The starting design is a nanobody (VHH) of 115 residues, modelled against a Nudix hydrolase domain-containing protein from Bacillales.

Target sequence: MPKPYKIAAKAIIFQGDRVLVLRKSKEERLAKNHHGWDFPGGGLEPDEPIMEALAREVWEETGLQVKVVGPVYIHDEVQEEKHLVVIKFACHQPEGELLLSGEHESAFWFPIDDVPGSVLPEWMKDEVARAWHIICNPPVK

Starting design: QLQLVESGGGLVQAGGSMRLSCAASRNVVKFGFGWHRQAPGKQRELVAKIYGDKATYADSVKGRFTISRDNTKNTVYLQMNSLKVEDTAVYYCAAVDVPTAETYWGQGTQVTVSS

Backbone model:
């Protein structure tokens, strides 16, 4: 039997020269064997357009509304039970009041200049740099 | 356009309970909802939000407040139990239209908790 696809969308959110990163809850880190750094976002529901899923997951997880600038990166993994495809989007102009859902325990607005020397995973540093490039050079529609 | 009308506020003694309602003027199945409050001289604070059946609460109200929705009545509720004097504020309902990312606000309803 072929493995089912699971599609997820993640938002790399900038406010000025700062980027939002989240720390997964202790329960999530243990369950997923994860170092615990994350961007807001999550899986698409059946028949759900990806842009609506992104907006929904960002709001559910953070209480924020954001403007999408463009896609940044696609990451995929063939796992034991599924083929995971994660699409990352550069976003900015967050509005609303931050209130984290139970998947995350804390949120940080990292200055972009501090990201290269930070404790963040290398994949996350790379994705922030790619997303910042998109923010500074938005795609022509 | 979406209109939101809060009701149910008033005066209550500490330790008491109160339920706020937020009636929406049309179908809101795909909306997220938040209850915010603003005490005198303070910034507005999001205390509860809900999308679908998933609710999240600020630490200051967790265990005491419950947000719920009845989509057949286009209404969102905030059940407030074990009220404290520091819960005194104007409470606002906010709705987020997920497809457009627009936010709509109600007029607010005063909750006053006396000792």
């Amino acid at each position: 039997m072929p493995k089912p696809y699971k599609i997820a969308a993640k938002a790399i959110i900038f406010q000025g020269d700062r980027v939002l990163v989240l720390r997964k809850s202790k329960e999530e880190r243990l369950a997923k064997n994860h170092h615990g750094w994350d961007f807001p976002g999550g899986g698409l529901e059946p028949d759900e357009p990806i842009m609506e899923a992104l907006a929904r997951e960002v709001w559910e997880e953070t209480g924020l509304q954001v403007k999408v600038v463009g896609p940044v990166y696609i990451h995929d993994e063939v796992q034991e039970e599924k083929h995971l495809v994660v699409i990352k989007f550069a976003c900015h102009q967050p509005e609303g009041e931050l209130l984290l859902s139970g998947e995350h325990e804390s949120a940080f607005w990292f200055p972009i200049d501090d990201v290269p020397g930070s404790v963040l995973p290398e994949w996350m540093k790379d994705e922030v740099a790619r997303a910042w490039h998109i923010i500074c050079n938005p795609p022509v529609k | 356009q979406l209109q939101l009308v809060e009701s149910g506020g008033g005066l209550v003694q500490a330790g008491g309970s109160m339920r706020l309602s937020c009636a929406a003027s049309r179908n809101v199945v795909k909306f997220g909802f938040g209850w915010h409050r603003q005490a005198p001289g303070k910034q507005r604070e999001l205390v509860a939000k809900i999308y679908g059946d998933k609710a999240t609460y600020a630490d200051s109200v967790k265990g005491r407040f419950t947000i719920s929705r009845d989509n057949t009545k286009n209404t969102v509720y905030l059940q407030m139990n074990s009220l404290k004097v520091e819960d005194t504020a104007v409470y606002y309902c906010a709705a987020v239209d997920v497809p457009t990312a627009e936010t709509y606000w109600g007029q607010g309803t005063q909750v006053t908790v006396s000792s």

All structures and changes in binding here come from computation, and none is measured. Residues are numbered sequentially along each chain, without an antibody scheme.

The nanobody sits across a target helix and the loops beside it. From CDR2, Tyr51 lies against target Arg56, Trp59 and Glu60, while Lys49 rests on target Trp59, Gly63 and Leu99. Binder Lys54 forms a salt bridge with target Glu103, and binder Thr56 meets target Leu99 and Ser101. CDR3 runs past target Glu52, Arg56, Trp59 and Gln65, and framework Leu46 contacts target Glu97 and Leu99. Each step changes the parent sequence, meaning the best design so far.

## Step 1: Y51N, V98A, P99R

Y51N, V98A and P99R together give a far worse predicted binder. In the parent, Tyr51 covers the target helix, while Val98 and Pro99 of CDR3 touch target Arg56 and Glu52 respectively. Shrinking two side chains and replacing a rigid proline may remove support at both loops, but the variant has no reliable pose, and no single change can be blamed.

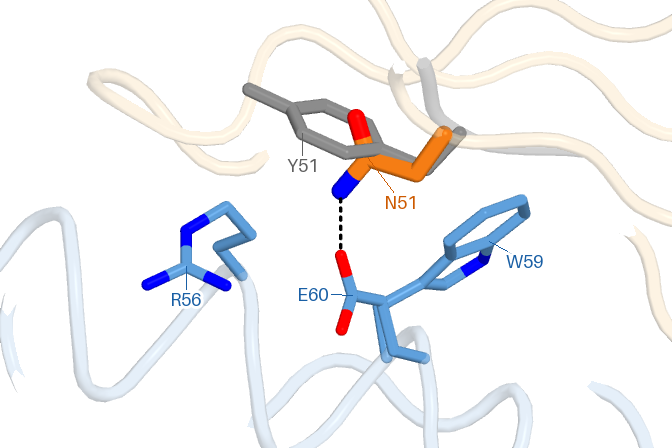
Y51N beside target Arg56, Trp59 and Glu60, with the old side chain gray, the new one orange and target residues blue. Only one of the repeated predictions is pictured each time, with dashes for its possible hydrogen bonds; a bond that most other predictions lack is treated as absent in the text.

## Step 2: G32I

G32I is predicted to be a large regression from the parent sequence. Gly32, in CDR1, only grazes target Trp59, yet with isoleucine there the binder cannot be placed with confidence. Glycine has no side chain, so its value may be the room it leaves.

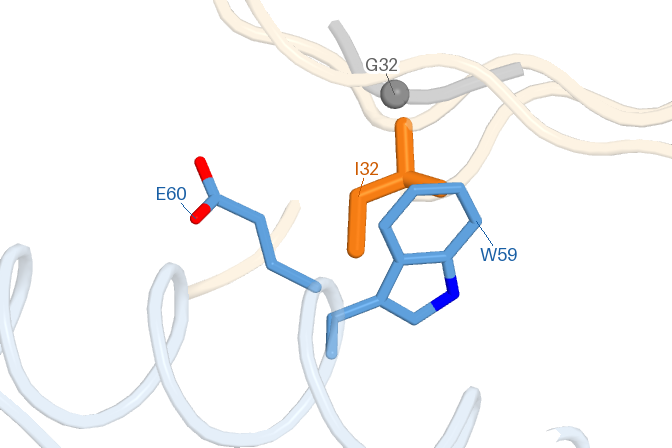
G32I laid onto the parent's pose, near target Trp59 and Glu60.

## Step 3: K49Y, Y51R

The K49Y and Y51R pair sharply reduces computed affinity. Besides its packing, binder Lys49 hydrogen-bonds to the backbone of target Glu60 and Leu99, which a stiff tyrosine is unlikely to reproduce. Arginine at binder position 51 also brings positive charge toward target Arg56. Either could hurt, but no dependable pose emerges to examine.

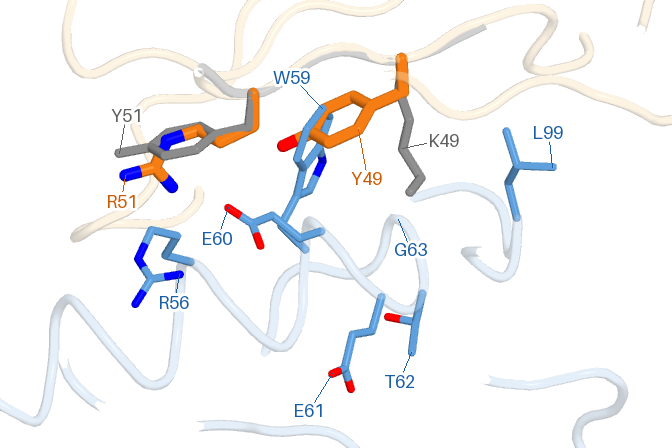
K49Y and Y51R laid onto the parent's pose, among target Arg56, Trp59, Glu60, Gly63 and Leu99.

## Step 4: T56V

T56V gives a worse binder in the prediction. Valine keeps this CDR2 position against target Leu99 and Ser101, and binder Lys49 even gains a hydrogen bond to the backbone of target Trp59, so the contacts do not explain the loss. Valine has nearly threonine's shape, which suggests that the hydroxyl suits this partly polar site.

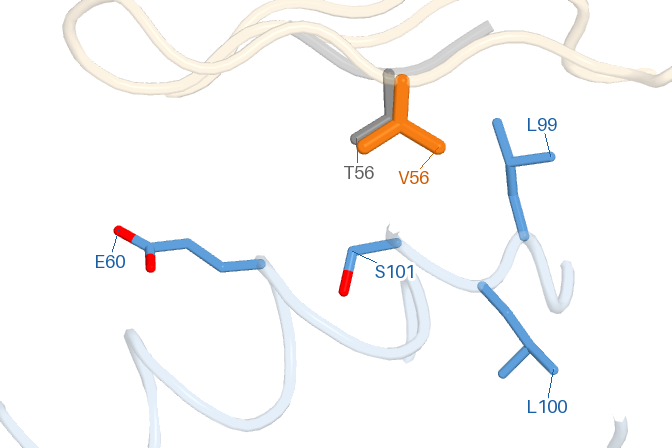
T56V beside target Glu60, Leu99, Leu100 and Ser101.

## Step 5: Y51N, E102L

Y51N with E102L is a predicted regression from the parent sequence. Binder Asn51 still meets target Trp59 and Glu60 and hydrogen-bonds to the latter, but it no longer reaches Arg56. CDR3 position 102 only skims target Gln65, before and after. Framework His36 and Arg44 gain polar contacts with target Glu97. These new bonds may fail to repay the lost aromatic surface, although E102L could share the blame.

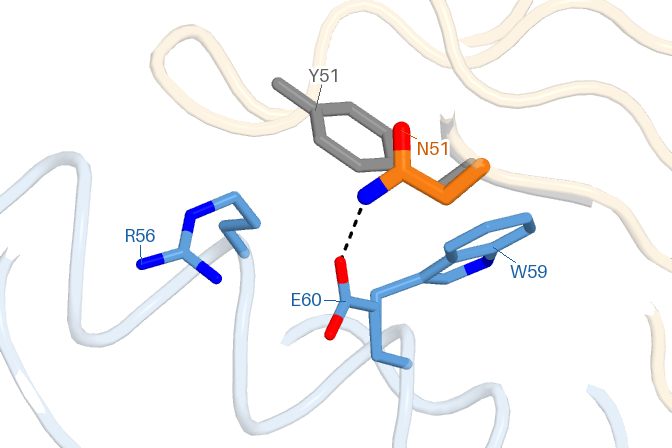
Y51N against target Arg56, Trp59 and Glu60.

## Step 6: A101R

A101R is modelled as an affinity-enhancing change. Ala101, in CDR3, offers only a backbone hydrogen bond to target Gln65. Arginine keeps it, lies along target Gln65, Val66 and Glu95, hydrogen-bonds to the backbone of Gln93 and forms a salt bridge with Glu95. Binder Val98 meanwhile shifts from target Arg56 to Trp59. In this parent, the gain plausibly comes from reaching an acidic patch, from reseating the loop, or from both. A101R is carried forward.

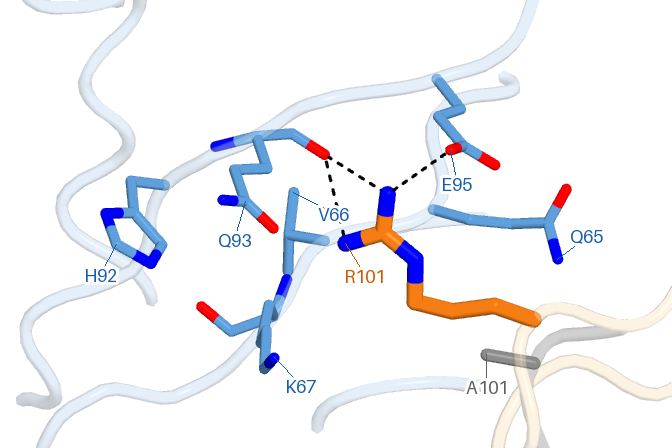
A101R with target Gln65, Val66, Gln93 and Glu95.

## Step 7: G32Y, F33H, V98L

G32Y, F33H and V98L are expected to make a far worse binder. In the parent, Gly32 and Phe33 of CDR1 lie at the edge of target Trp59, and Val98 rests on target Ala55 and Trp59. The variant finds no convincing pose. Crowding at binder position 32 would agree with step 2, but the other changes may contribute.

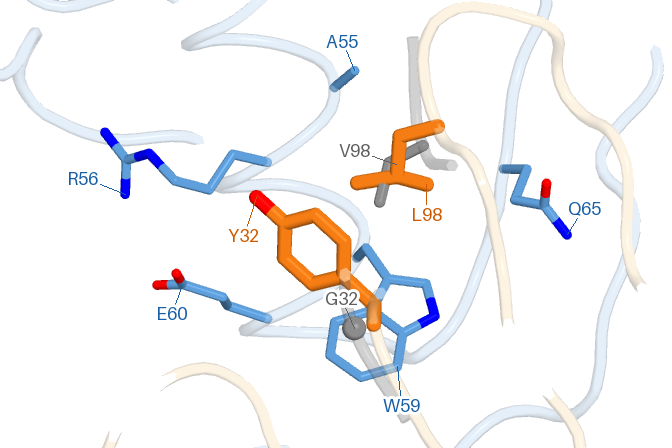
V98L and G32Y near target Ala55, Arg56, Trp59, Glu60 and Gln65.

## Step 8: R101Y

R101Y falls behind the parent sequence in predicted binding. Tyrosine gives up arginine's bonds to target Gln65, Gln93 and Glu95. It still lies against Gln65 and Val66, but turns toward target Ala55 and hydrogen-bonds to its backbone. Binder Val96 loses target Gln65, and binder Val98 slips from target Trp59 back to Arg56. The ring may therefore cost most by disturbing its neighbours in CDR3.

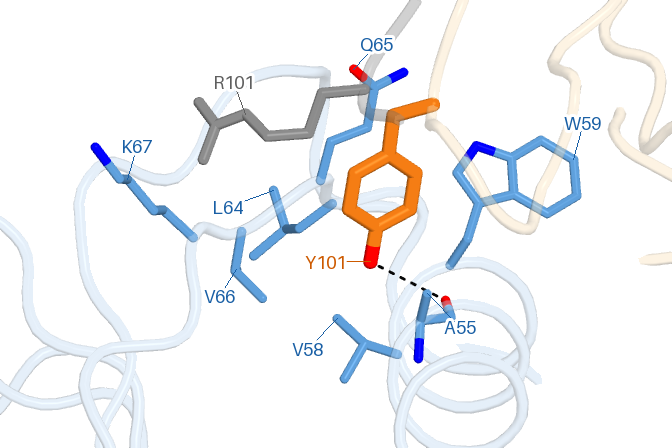
R101Y among target Ala55, Trp59, Gln65 and Val66.

## Step 9: Y51M, T56Y

The variant with Y51M and T56Y has much lower computed affinity. Binder Met51 retains only target Trp59, losing Arg56 and Glu60. Binder Tyr56 trades target Leu99 for Glu60, and binder Lys49 loses its contact with target Gly63. New hydrogen bonds from binder His36 and Lys49 do not compensate. A likely reading is too little surface at position 51 and too much bulk at 56, though the effects are not separated.

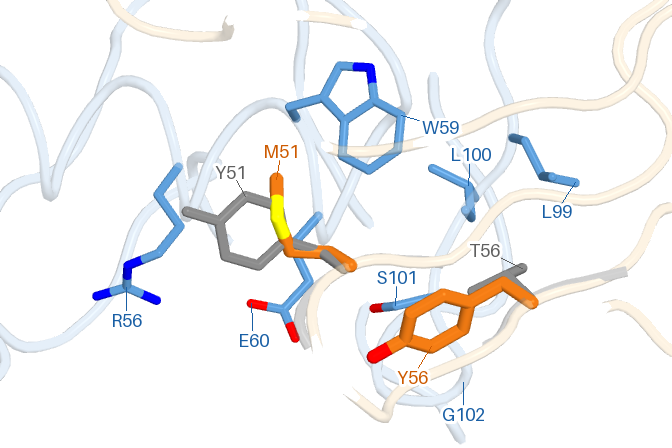
T56Y and Y51M with target Arg56, Trp59, Glu60, Leu99 and Ser101.

## Step 10: T56N, R101Y

T56N with R101Y makes a worse predicted binder. Binder Asn56 keeps threonine's contacts with target Leu99 and Ser101. Binder Tyr101 again leaves target Glu95 for Ala55, while Val96 of CDR3 loses target Gln65 and binder Val98 exchanges target Ala55 and Trp59 for Arg56. Since R101Y is unfavorable alone, this step says little about asparagine.

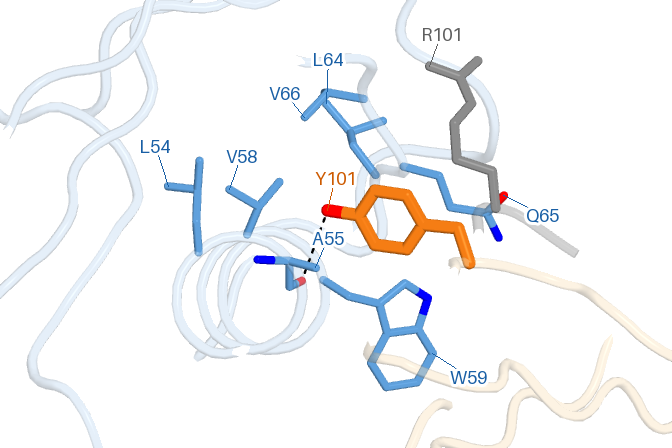
R101Y beside target Ala55, Trp59, Gln65 and Val66.

## Step 11: G32M

G32M is computed to be a steep regression from the parent sequence. Where binder Gly32 lightly brushes target Trp59, methionine leaves the complex without a trustworthy pose. Methionine is unbranched and flexible, unlike isoleucine, so their shared problem is probably size, or the loss of glycine's backbone freedom.

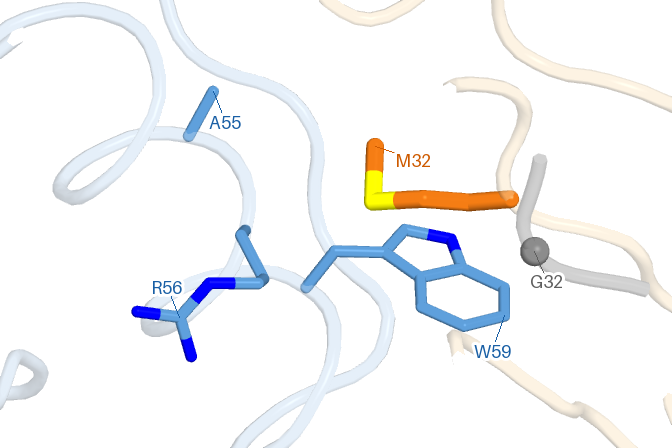
G32M near target Ala55, Arg56 and Trp59.

## Step 12: G32Y, I50L

G32Y with I50L greatly reduces modelled affinity. Gly32 in CDR1 and Ile50 in CDR2 both have marginal contact with target Trp59, and the variant cannot be reliably placed. I50L is chemically mild but is not tested alone. The earlier single changes make the loss of glycine the likelier cause.

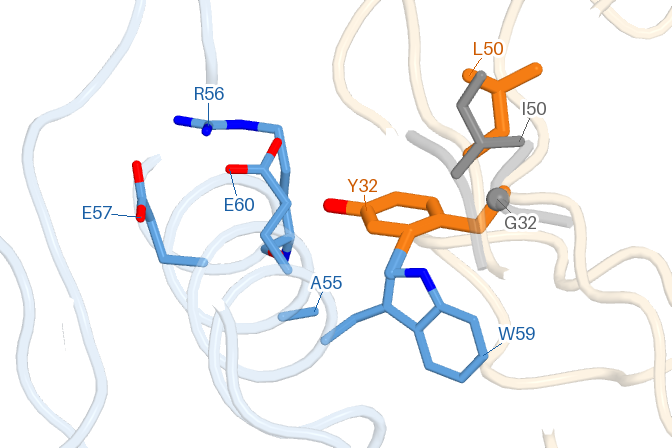
G32Y and I50L near target Ala55, Arg56, Trp59 and Glu60.

## Step 13: F33L, Y51W

F33L with Y51W gives a better predicted binder. Binder Trp51 covers the same target residues as tyrosine, Arg56, Trp59 and Glu60, and binder Lys54 now also leans on Glu60. Leu33 in CDR1, like the phenylalanine before it, hardly meets target Trp59. The broader indole ring may cover the helix more fully, although F33L could also contribute. Both changes are carried forward.

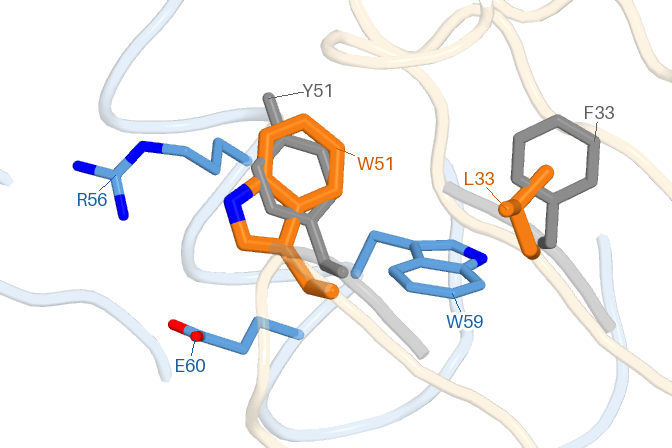
Y51W and F33L with target Arg56, Trp59 and Glu60.

## Step 14: V98P

V98P is a predicted improvement on the parent sequence. Proline keeps valine's contacts with target Ala55 and Trp59, and the neighbouring binder Pro99 now reaches Ala55 too. Binder Arg101 loses its backbone hydrogen bond to target Gln65. Proline restricts the backbone, so it may hold CDR3 in a shape that fits the helix. V98P joins the parent sequence.

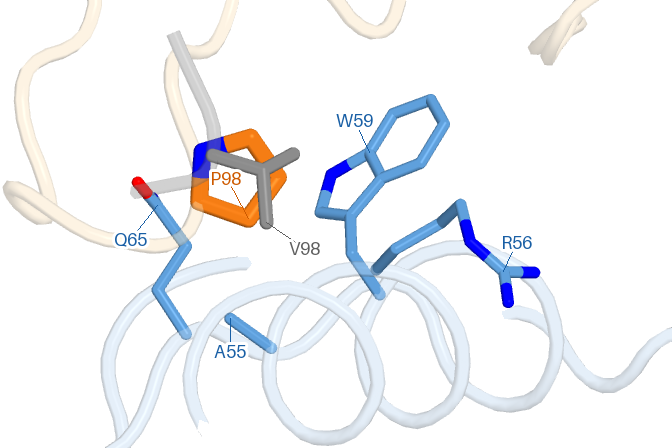
V98P against target Ala55, Arg56, Trp59 and Gln65.

## Step 15: T56Q, A58V, E102D

Together, T56Q, A58V and E102D lower the expected affinity. Binder Gln56 still meets target Leu99 and Ser101, while binder positions 58 and 102 stay on the fringes of target Leu99 and Gln65 respectively. Binder Arg101 even regains its backbone bond to Gln65. The contacts offer no clear cause, though a cost for replacing Thr56 would agree with step 4.

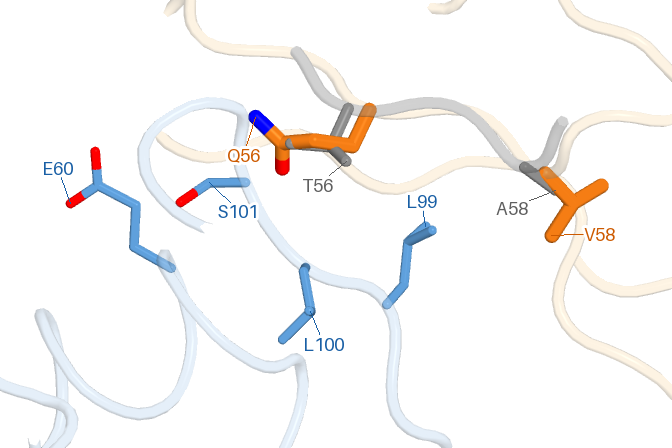
T56Q and A58V beside target Glu60, Leu99, Leu100 and Ser101.

## Step 16: V29E, D97N, E102I

V29E, D97N and E102I are predicted to be roughly neutral as a set. CDR1 position 29 has no lasting contact with the target in either form, and CDR3 positions 97 and 102 only brush target Gln65. All three changes alter charge, and their peripheral location may explain the tolerance. The parent sequence stays as it is.

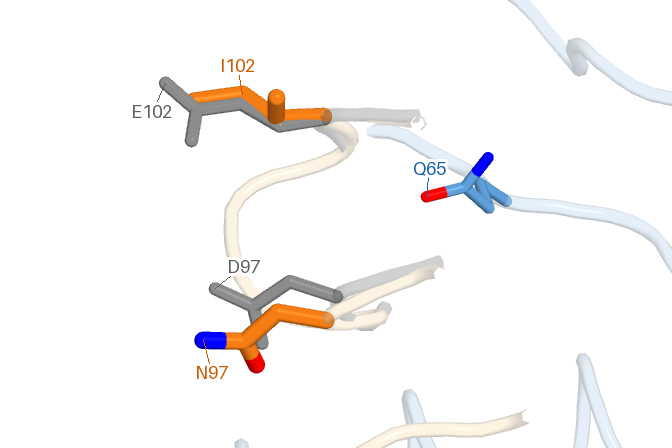
D97N and E102I near target Gln65.

## Step 17: D97N, P99L, T100L

D97N, P99L and T100L improve on the parent sequence in computed binding. Binder Leu99 keeps proline's contact with target Glu52 and exchanges Ala55 for Met51, a natural hydrophobic partner. Binder Asn97 stays marginal, and binder Leu100 makes no persistent contact. Target Gln65 gains a hydrogen bond with the backbone of binder Glu102 and loses its packing with binder Arg101. The Met51 contact is a plausible cause, but no change is isolated. All three are carried forward.

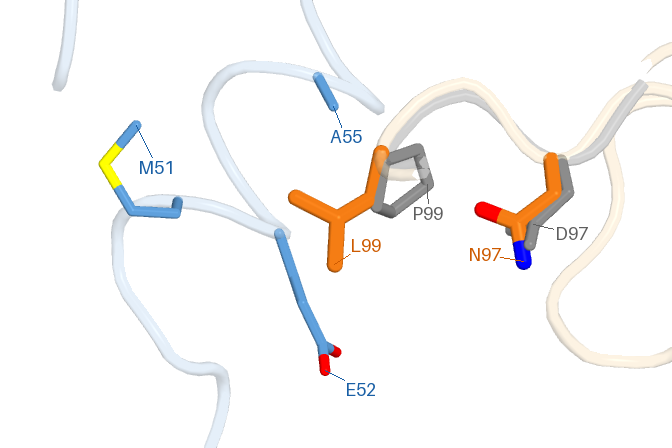
P99L and D97N with target Met51, Glu52 and Ala55.

## Step 18: R101N

R101N is modelled as an approximately affinity-neutral change. In this parent, Arg101 lies against target Val66, Lys67 and Glu95, with polar bonds to Gln93 and Glu95. Asparagine scarcely reaches the target, and binder Glu102 loses its backbone bond to target Gln65. The contacts do not explain why these losses cost so little. Perhaps the remodelled CDR3 depends less on arginine than the earlier loop does. Arg101 is retained.

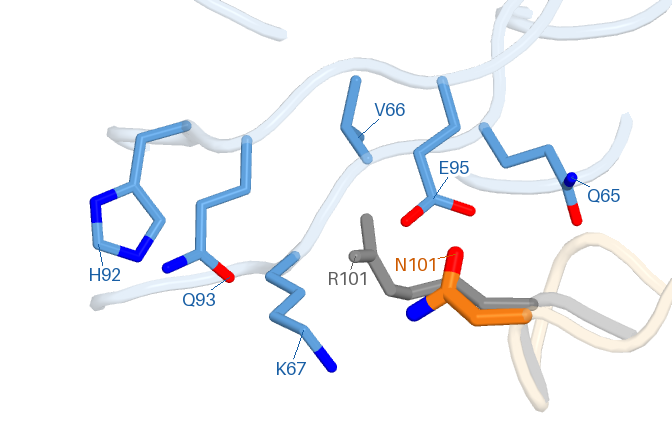
R101N near target Gln65, Val66, Lys67, Gln93 and Glu95.

## The resulting design

The best design comes from step 17 and carries F33L, Y51W, D97N, V98P, P99L, T100L and A101R. It is predicted to bind far better than the start, and its interface is modelled with confidence.

Final design: QLQLVESGGGLVQAGGSMRLSCAASRNVVKFGLGWHRQAPGKQRELVAKIWGDKATYADSVKGRFTISRDNTKNTVYLQMNSLKVEDTAVYYCAAVNPLLRETYWGQGTQVTVSS

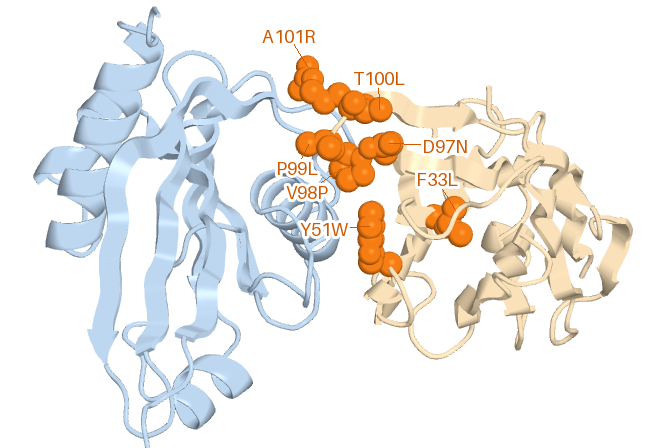
The whole final complex, with the target pale blue, the binder pale orange and the side chains that differ from the start as orange spheres.

The predictions favor a binder built around target Trp59 and its helix. In CDR2, that means a large aromatic residue at position 51, with tryptophan doing best alongside Leu33, and a small, polar threonine at 56. The favored design also keeps Lys49 bonded to the target backbone and Lys54 paired with target Glu60 and Glu103. Binder Leu46 contacts target Glu97 and Leu99, and binder Val96 and Thr103 hold target Gln65, although none of these five retained residues is tested alone.

In CDR3, the predictions favor proline at 98 against target Ala55 and Trp59, and leucine at 99 against target Met51 and Glu52, in company with binder Asn97 and Leu100. Arginine at 101 suits the patch around target Glu95, though asparagine does about as well in the final loop.

The changes to avoid are tyrosine at binder position 101, replacements for Thr56 and, on the evidence of combined changes, non-aromatic residues at 51. Above all, the predictions favor keeping binder Gly32, since every variant that puts a side chain there loses a reliable pose against this target.